# Minibinder variants against an AraC-type arabinose-binding/dimerisation domain

The binder covered a patch of strands and adjoining loops on an AraC-type arabinose-binding/dimerisation domain-containing protein from Burkholderiales. This surface combined methionine, valine, leucine and threonine side chains with several charged ones. The 73-residue minibinder faced it mainly with helices 2 and 3.

Target sequence: MIDLKIKHHFSGREYAKEMTLPARHYAETHSHNFDHLSILARGTVTVTIDGVEEMHVGPTCITIRAGQVHHIEALTDSVWFCVHAHEGTDPDKVDSVLIKEA

Starting binder sequence: SHPDVDEEELDAAERKAYREFKRMILEYKARIKNGEATDKEFLKELNRLYTKYYRMGNIDMLKVYAAIRPFLN

The two are predicted to dock like this:
């Protein structure tokens, strides 16, 4: 288990989950009910979606389709954002709305 | 380790990248051991090389990563 530095950003119409992922660390996302954008703001990662692995170098933006889980490995220190359409402002409740029930 | 890639599995362009990564990694390991460089400086240079070769667009960067990974630990 790694201790990700997570920041939550709410506009009233969008939610961005900012994750700082140190080199050689992993993050795994849950599948979500809706399509969303993922932004690699800085660093180099590999991303695995539906068993397909790709390398990405920031800055870049990737669309993640509803129901897709992605596994991210940081090859260098990286900053990753997941961006969702969302009108709530409570960081303790946002996952209950966005994460697809398994 | 995870399925490591031997140098002989790389094509000519990938092998050239691999050798530059390997040289840089081993040089930084020695400099860090001697107090002449930091991990932060190493990771910055590592990212520069990933960016350089990724943006050339003519090599399988996943294979290069698998080949250099034993030296990164």
């Amino acid at each position: 288990m790694i201790d990700l530095k997570i920041k939550h950003h709410f506009s009233g119409r969008e939610y961005a989950k900012e994750m700082t992922l140190p080199a050689r660390h992993y993050a795994e996302t849950h599948s979500h009910n809706f399509d969303h954008l993922s932004i690699l703001a800085r660093g180099t990662v590999t991303v695995t979606i539906d068993g397909v692995e790709e390398m990405h170098v920031g800055p870049t933006c990737i669309t993640i389709r509803a129901g897709q889980v992605h596994h991210i490995e940081a090859l260098t220190d990286s900053v990753w954002f997941c961006v969702h359409a969302h009108e709530g402002t409570d960081p303790d409740k946002v996952d209950s709305v966005l994460i697809k029930e398994a | 380790s995870h399925p490591d890639v031997d140098e002989e599995e790389l094509d000519a362009a990938e092998r050239k990248a691999y050798r530059e990564f390997k040289r840089m990694i081993l040089e930084y390991k020695a400099r860090i051991k001697n107090g002449e460089a930091t991990d932060k400086e190493f990771l910055k240079e590592l990212n520069r090389l990933y960016t350089k070769y990724y943006r050339m667009g003519n090599i399988d960067m996943l294979k290069v990563y698998a080949a250099i990974r034993p030296f990164l630990n």

All structures and effects described here were computed by a predictive model, not measured. Each mutant was made from, and compared with, the best design up to that point, called the baseline. Edited residues always belong to the binder.

1. Phe42→Ile, Tyr50→Ala and Leu72→Met were made together. Tyr50 in helix 2 had rested against target Thr44, Met55, Leu75 and Thr76, while the other two only grazed target Arg24. Our model estimated that the edits greatly diminished binding. It could not place the mutant reliably. Losing the broad ring at position 50 was the likeliest cause, although that edit was not tested alone.

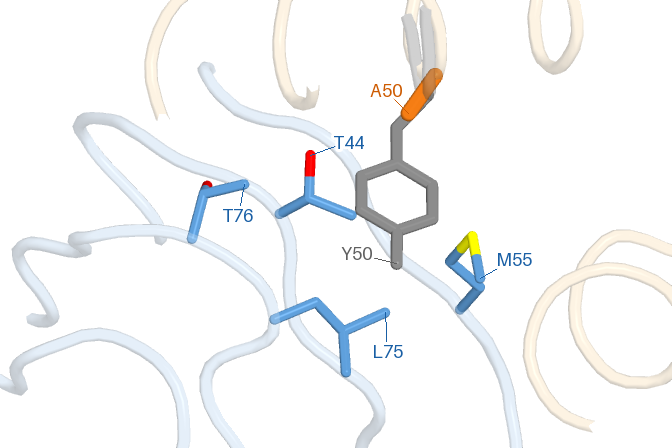
Tyr50→Ala near target Thr44, Met55, Leu75 and Thr76, with the old side chain gray, the new one orange and target residues blue. The close-ups each come from a single predicted structure, whose polar contacts are dashed; the text goes by what most predictions agree on, which may be fewer bonds.

2. Tyr54→Leu replaced a helix 2 ring that had lain against target Met55 and Val57. The variant was predicted to bind far worse. No dependable complex emerged. Since leucine is also hydrophobic, the site probably needed the reach, flat face or hydroxyl of tyrosine.

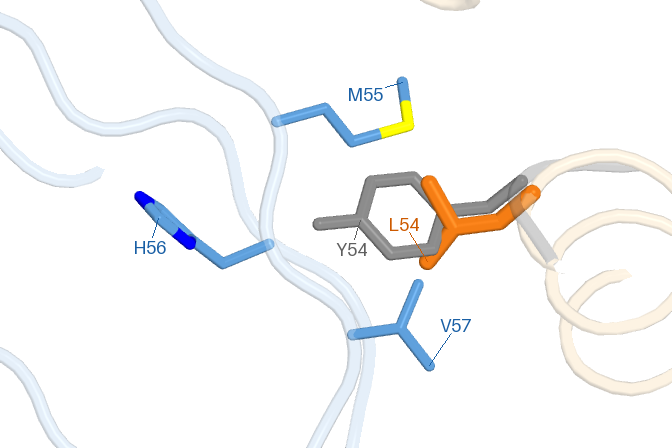
Tyr54→Leu with target Met55, His56 and Val57.

3. This mutant combined Tyr54→Ala with Leu62→Lys, Ala66→Lys and Ile68→Leu in helix 3. Tyr54 had touched target Met55 and Val57, and Leu62 target Glu53, Glu54 and Met55; the others had no lasting contact. With these edits, the design became a much weaker binder in the model. Its placement was uncertain. Removing Tyr54 may have been enough, given mutant 2.

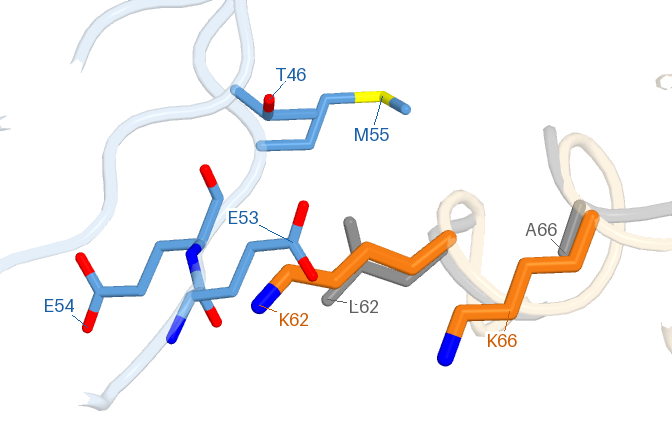
Leu62→Lys and Ala66→Lys with target Glu53, Glu54 and Met55.

4. Leu43→Tyr, Tyr50→Leu and Leu62→Asn came together. Leu43 in helix 2 had touched target Ala23, while Tyr50 and Leu62 shared target Met55. The model estimated that binding diminished. Tyr43 additionally reached target Arg24, Leu50 fell short of target Thr76, and Asn62 traded packing for a hydrogen bond to the target Met55 backbone. Binder Tyr65 also lost its hydrogen bond to target Glu73. These losses apparently outweighed the contacts gained.

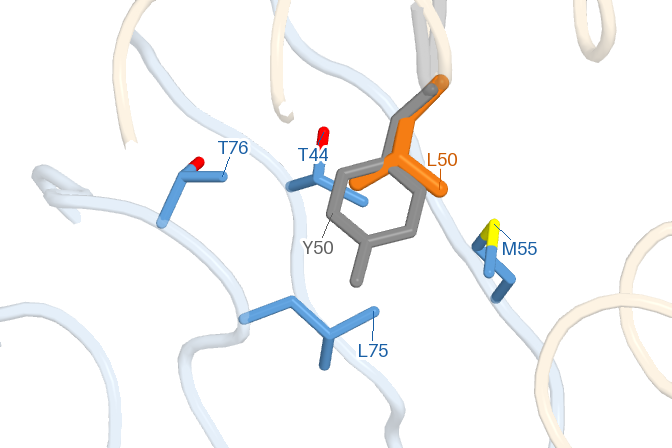
Tyr50→Leu with target Thr44, Met55, Leu75 and Thr76.

5. Leu43→Phe enlarged the side chain that had met Ala23 in a target loop. The variant was predicted to bind better and became the baseline. Phe43 lay against both Ala23 and Arg24 of the target. Farther along the binder, Tyr54 gained target His56 and Arg55 hydrogen-bonded to the target Gly58 backbone, so the benefit may have come partly from how the whole helix settled.

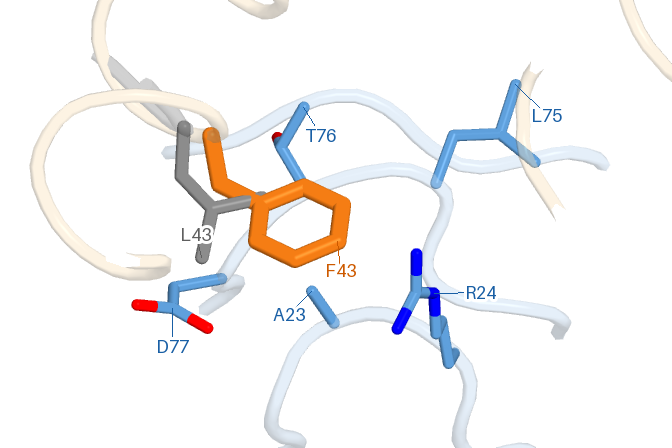
Leu43→Phe with target Ala23, Arg24, Thr76 and Asp77.

6. Lys40→Glu, Thr51→Gln and Leu62→Lys were combined. Lys40 had no regular partner, Thr51 in helix 2 had touched target Val57, and Leu62 had lain along target Glu53 and Glu54. Once edited, the design became a far weaker predicted binder. The model found no trustworthy arrangement. Lysine might seem suited to neighbouring glutamates, but any attraction evidently failed to offset the other changes.

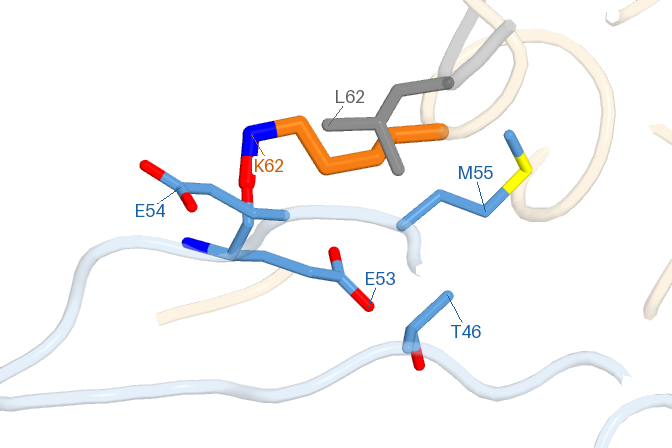
Leu62→Lys with target Thr46, Glu53, Glu54 and Met55.

7. Leu62→Met alone altered the helix 3 contact with target Glu53 and Glu54. Our model estimated that it sharply diminished binding. There was no reliable structure to explain so large an effect from so mild a swap. Possibly the compact, branched leucine fitted against the strand better than a longer, more flexible chain.

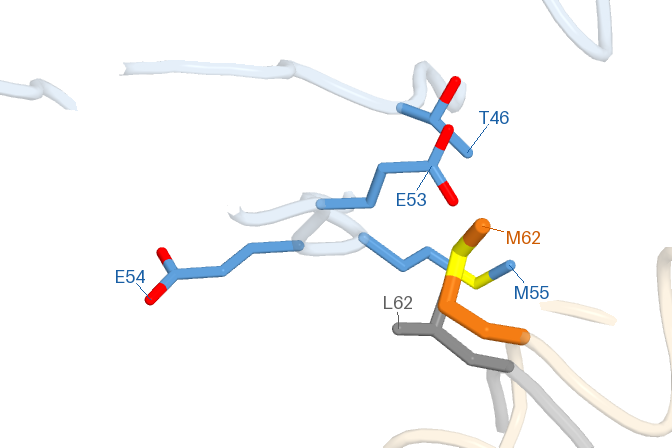
Leu62→Met with target Thr46, Glu53, Glu54 and Met55.

8. His2→Gly and Asp6→Lys in the N-terminal loop accompanied Phe43→Asp. His2 had hydrogen-bonded to target Glu53, Asp6 had no stable contact, and Phe43 had covered target Ala23 and Arg24. The variant bound better in the prediction, and all three edits entered the baseline. Asp43 sat against target Thr76 and Asp77, hydrogen-bonding to the latter's backbone, while Gly2 and Lys6 made no persistent contact. The new bond may have offset the nearby like charge and the hydrogen bonds lost by binder positions 2, 55 and 72, but no single edit could be credited.

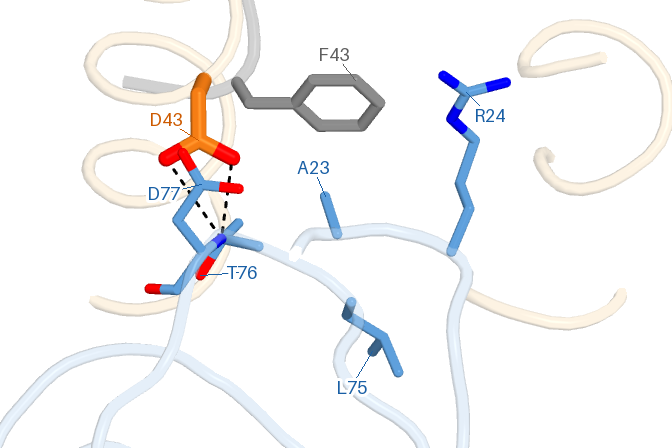
Phe43→Asp with target Ala23, Arg24, Thr76 and Asp77.

9. Asp43→Lys, Tyr50→Arg and Met61→Arg placed positive charges across the interface. Asp43 had bonded to the target Asp77 backbone, and both Tyr50 and the helix 3 residue Met61 had touched target Met55. These edits made the design a much weaker binder in the model. No convincing complex formed. Burying two arginines against a largely nonpolar patch was probably costly.

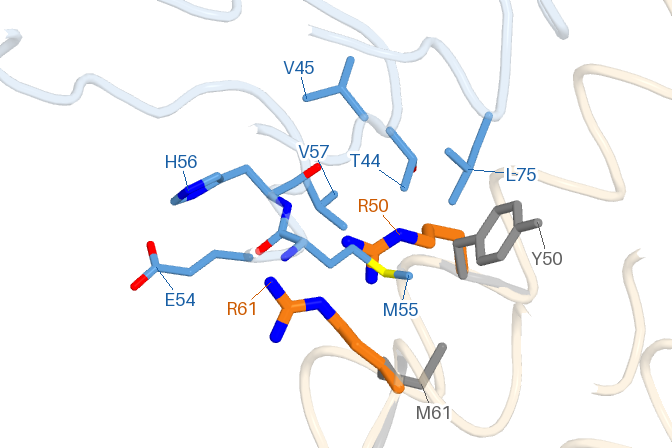
Tyr50→Arg and Met61→Arg with target Thr44, Met55, Val57 and Leu75.

10. Tyr65→Trp changed a helix 3 residue that had hydrogen-bonded to target Glu73 and leaned on target Leu75. The model estimated a large drop in binding. It left the binder's position unresolved. Tryptophan is bulkier and lacks the hydroxyl, so it presumably could not reproduce tyrosine's link to the glutamate.

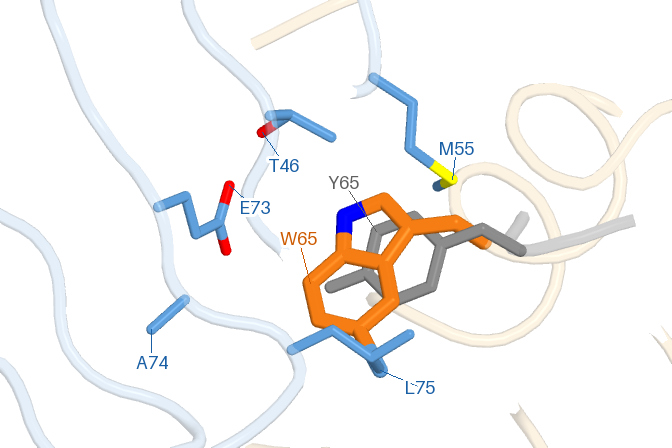
Tyr65→Trp with target Met55, Glu73 and Leu75.

11. Ser1→Asp, Asp43→Glu and Tyr50→Arg were introduced together. Ser1 had brushed target Glu53 and Glu73, Asp43 had met target Thr76 and Asp77, and Tyr50 had covered the patch around target Met55 and Leu75. The variant was expected to bind far worse. It could not be positioned with confidence. Arg50, shared with mutant 9, was the main suspect, though an added acid near two glutamates may also have hurt.

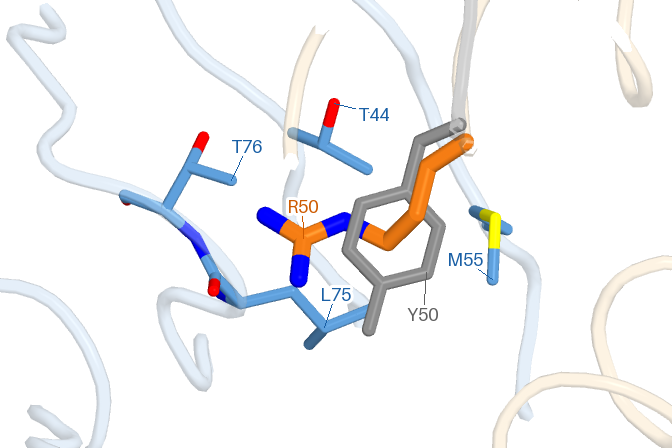
Tyr50→Arg with target Thr44, Met55, Leu75 and Thr76.

12. This mutant carried Leu46→Ser, Tyr54→Leu, Met61→Ile and Leu62→Tyr. Leu46 in helix 2 had touched target Thr76, and the other three had lined the target stretch from Glu53 to Val57. With all four in place, the design became a far weaker predicted binder. Its contacts could not be read reliably. Tyr54→Leu had already been damaging alone and could account for the result.

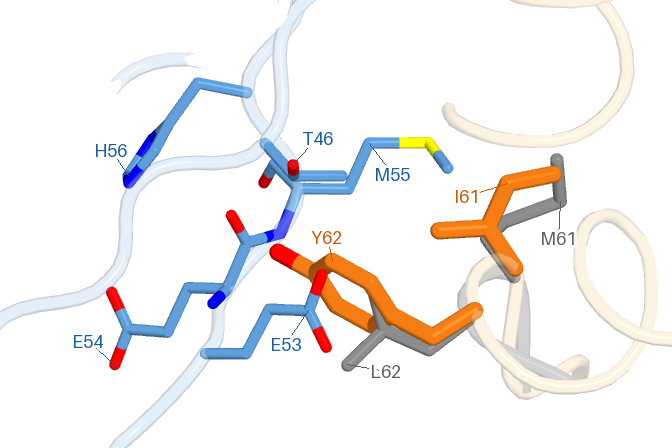
Leu62→Tyr and Met61→Ile with target Glu53, Glu54, Met55 and His56.

13. Asn47→Ser joined Tyr50→Ile and Tyr65→Trp. Asn47 in helix 2 had hydrogen-bonded to target Thr44 and Thr76, and both tyrosines had touched target Leu75. Our model estimated that the edits diminished binding. Ser47 lost those hydrogen bonds, Ile50 no longer reached target Met55 or Thr76, and Trp65 kept target Leu75 without bonding to Glu73. The contacts did not explain why this mutant suffered less than Tyr65→Trp alone.

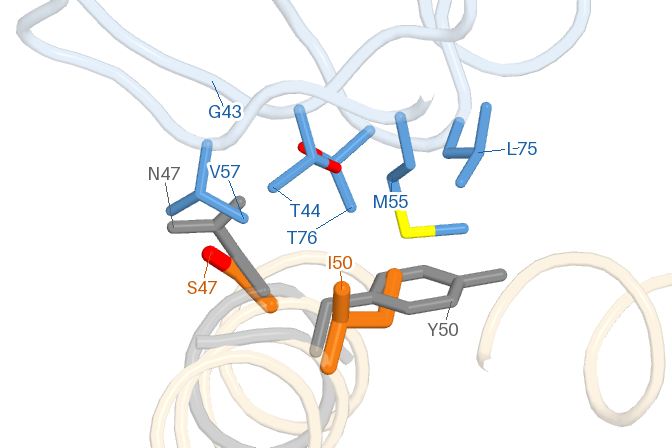
Tyr50→Ile and Asn47→Ser with target Thr44, Met55, Leu75 and Thr76.

14. Asp43→Asn, Asn47→Glu and Tyr54→Ala all lay in helix 2. The old residues had hydrogen-bonded to the target backbone at Asp77, Thr44 and Met55, respectively. The variant was predicted to bind much worse. The binder shifted: Asn43 turned to target Ala23 and Arg24, Glu47 merely touched target Thr76, and Ala54 lost contact. New bonds from the binder's N-terminus apparently could not replace the helix's hold on the target backbone.

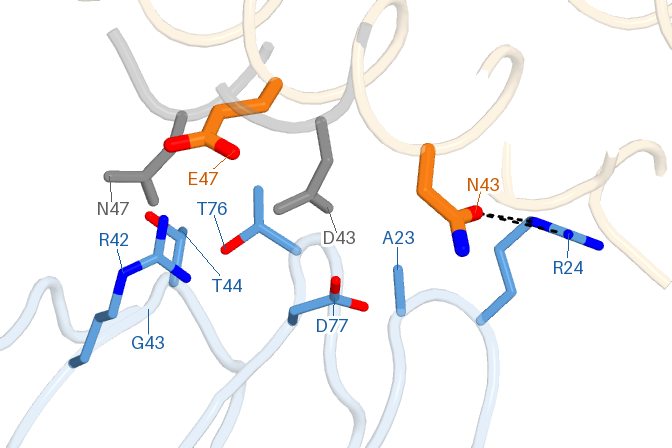
Asp43→Asn and Asn47→Glu with target Ala23, Arg24, Thr44, Thr76 and Asp77.

15. Ser1→Gly, Tyr50→Phe, Ala66→Arg and Asn73→Gln were combined. Ser1 had skimmed target Glu53 and Glu73, Tyr50 had covered target Thr44, Met55, Leu75 and Thr76, and the others had no consistent partner. The design became a tighter binder in the model, and all four edits were carried forward. Phe50 kept the same neighbours, suggesting that the hydroxyl was dispensable. Arg66 formed a salt bridge with target Glu53, and the Gly1 backbone hydrogen-bonded to both glutamates. These polar additions plausibly helped, though none was isolated.

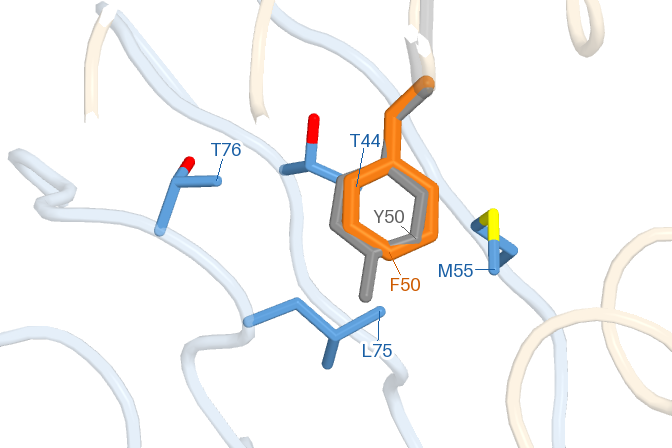
Tyr50→Phe with target Thr44, Met55, Leu75 and Thr76.

16. Asp43→Ile, Thr51→Leu and Leu62→Ile changed residues that had met target Asp77, Val57 and Glu53, respectively. The model estimated that binding fell steeply. Ile43 touched target Ala23 and Thr76, Leu51 retained Val57, and Ile62 spread over more of the target. However, the hydrogen bonds from binder positions 43 and 54 to the target backbone disappeared, as did that from Gly1 to target Glu73. Extra packing and a new salt bridge between binder Asp39 and target Arg24 seemingly did not compensate.

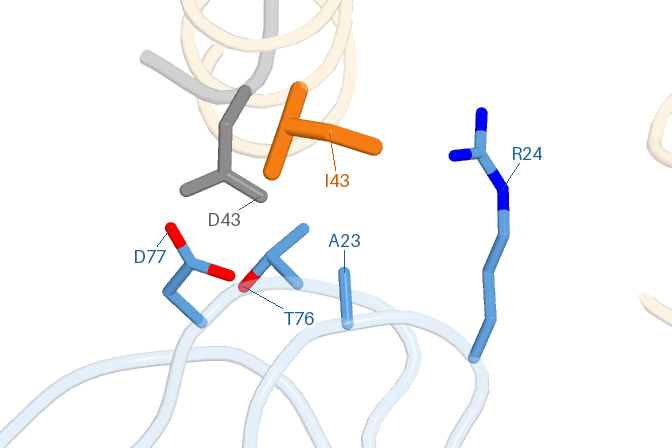
Asp43→Ile with target Ala23, Arg24, Thr76 and Asp77.

17. Gly1→Ser restored the original first residue, where the glycine backbone had bonded to target Glu53 and Glu73. The variant was predicted to bind about as well, and the baseline kept glycine. Ser1 preserved both bonds and added one from its side chain to Glu53. At a mobile chain end, such a bond may gain little over bonding to water.

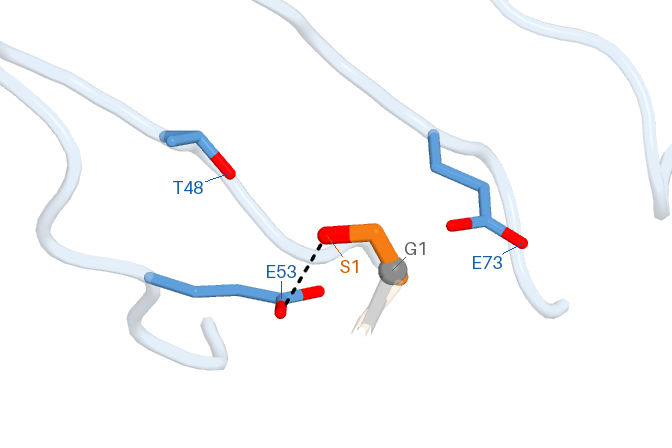
Gly1→Ser with target Thr48, Glu53 and Glu73.

18. Leu46→Tyr put a ring where leucine had rested on target Thr76. Once it was introduced, the design became a much weaker predicted binder. The model did not settle on a binding mode. Tyrosine may have been too large for the space between helix 2 and the target loop.

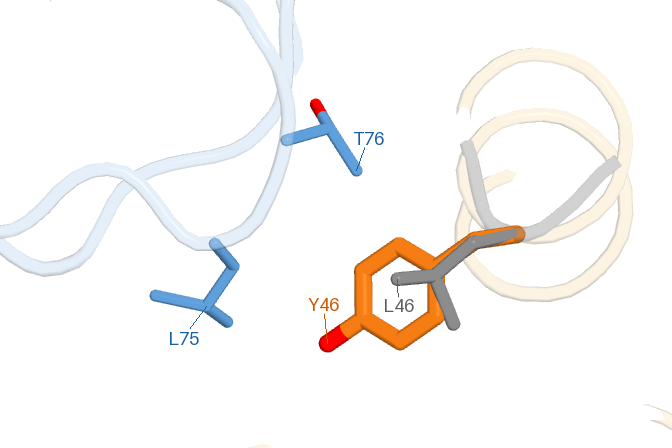
Leu46→Tyr with target Leu75 and Thr76.

The best design was mutant 15, which was predicted to bind far better than the start. It carried Ser1→Gly, His2→Gly, Asp6→Lys, Leu43→Asp (by way of Phe), Tyr50→Phe, Ala66→Arg and Asn73→Gln.

Final binder sequence: GGPDVKEEELDAAERKAYREFKRMILEYKARIKNGEATDKEFDKELNRLFTKYYRMGNIDMLKVYRAIRPFLQ

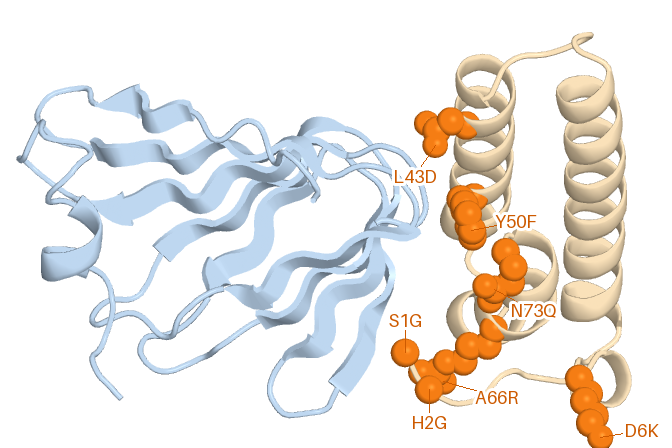
The whole final complex, with the target pale blue, the binder pale orange and side chains that differ from the start as orange spheres.

Overall, the predictions favored three binder rings over the nonpolar patch formed by target Met55, Val57 and Leu75: Phe or Tyr at position 50, and Tyr at 54 and 65. The latter two also supplied hydrogen bonds, to the target Met55 backbone and to target Glu73. Binder Leu46, Thr51, Met61 and Leu62 completed the packing, and single edits showed both leucines to be sensitive to replacement.

Around this core, the predictions favored well-placed polar groups. The best design used Asn47 to bridge target Thr44 and Thr76, and Arg66 and the N-terminal backbone, where Gly or Ser served equally, to engage the target glutamates. Binder position 43 had two workable options: Phe against target Ala23 and Arg24, or Asp bonded to the target Asp77 backbone.

The model disfavored mutants with small, aliphatic or charged residues at binder position 50, no ring at 54, Tyr at 46, Trp at 65, or any tested replacement at 47 or 62, although many of these were seen only alongside other edits. Added packing did not improve predicted binding when hydrogen bonds from helix 2 to the target backbone were lost without replacement.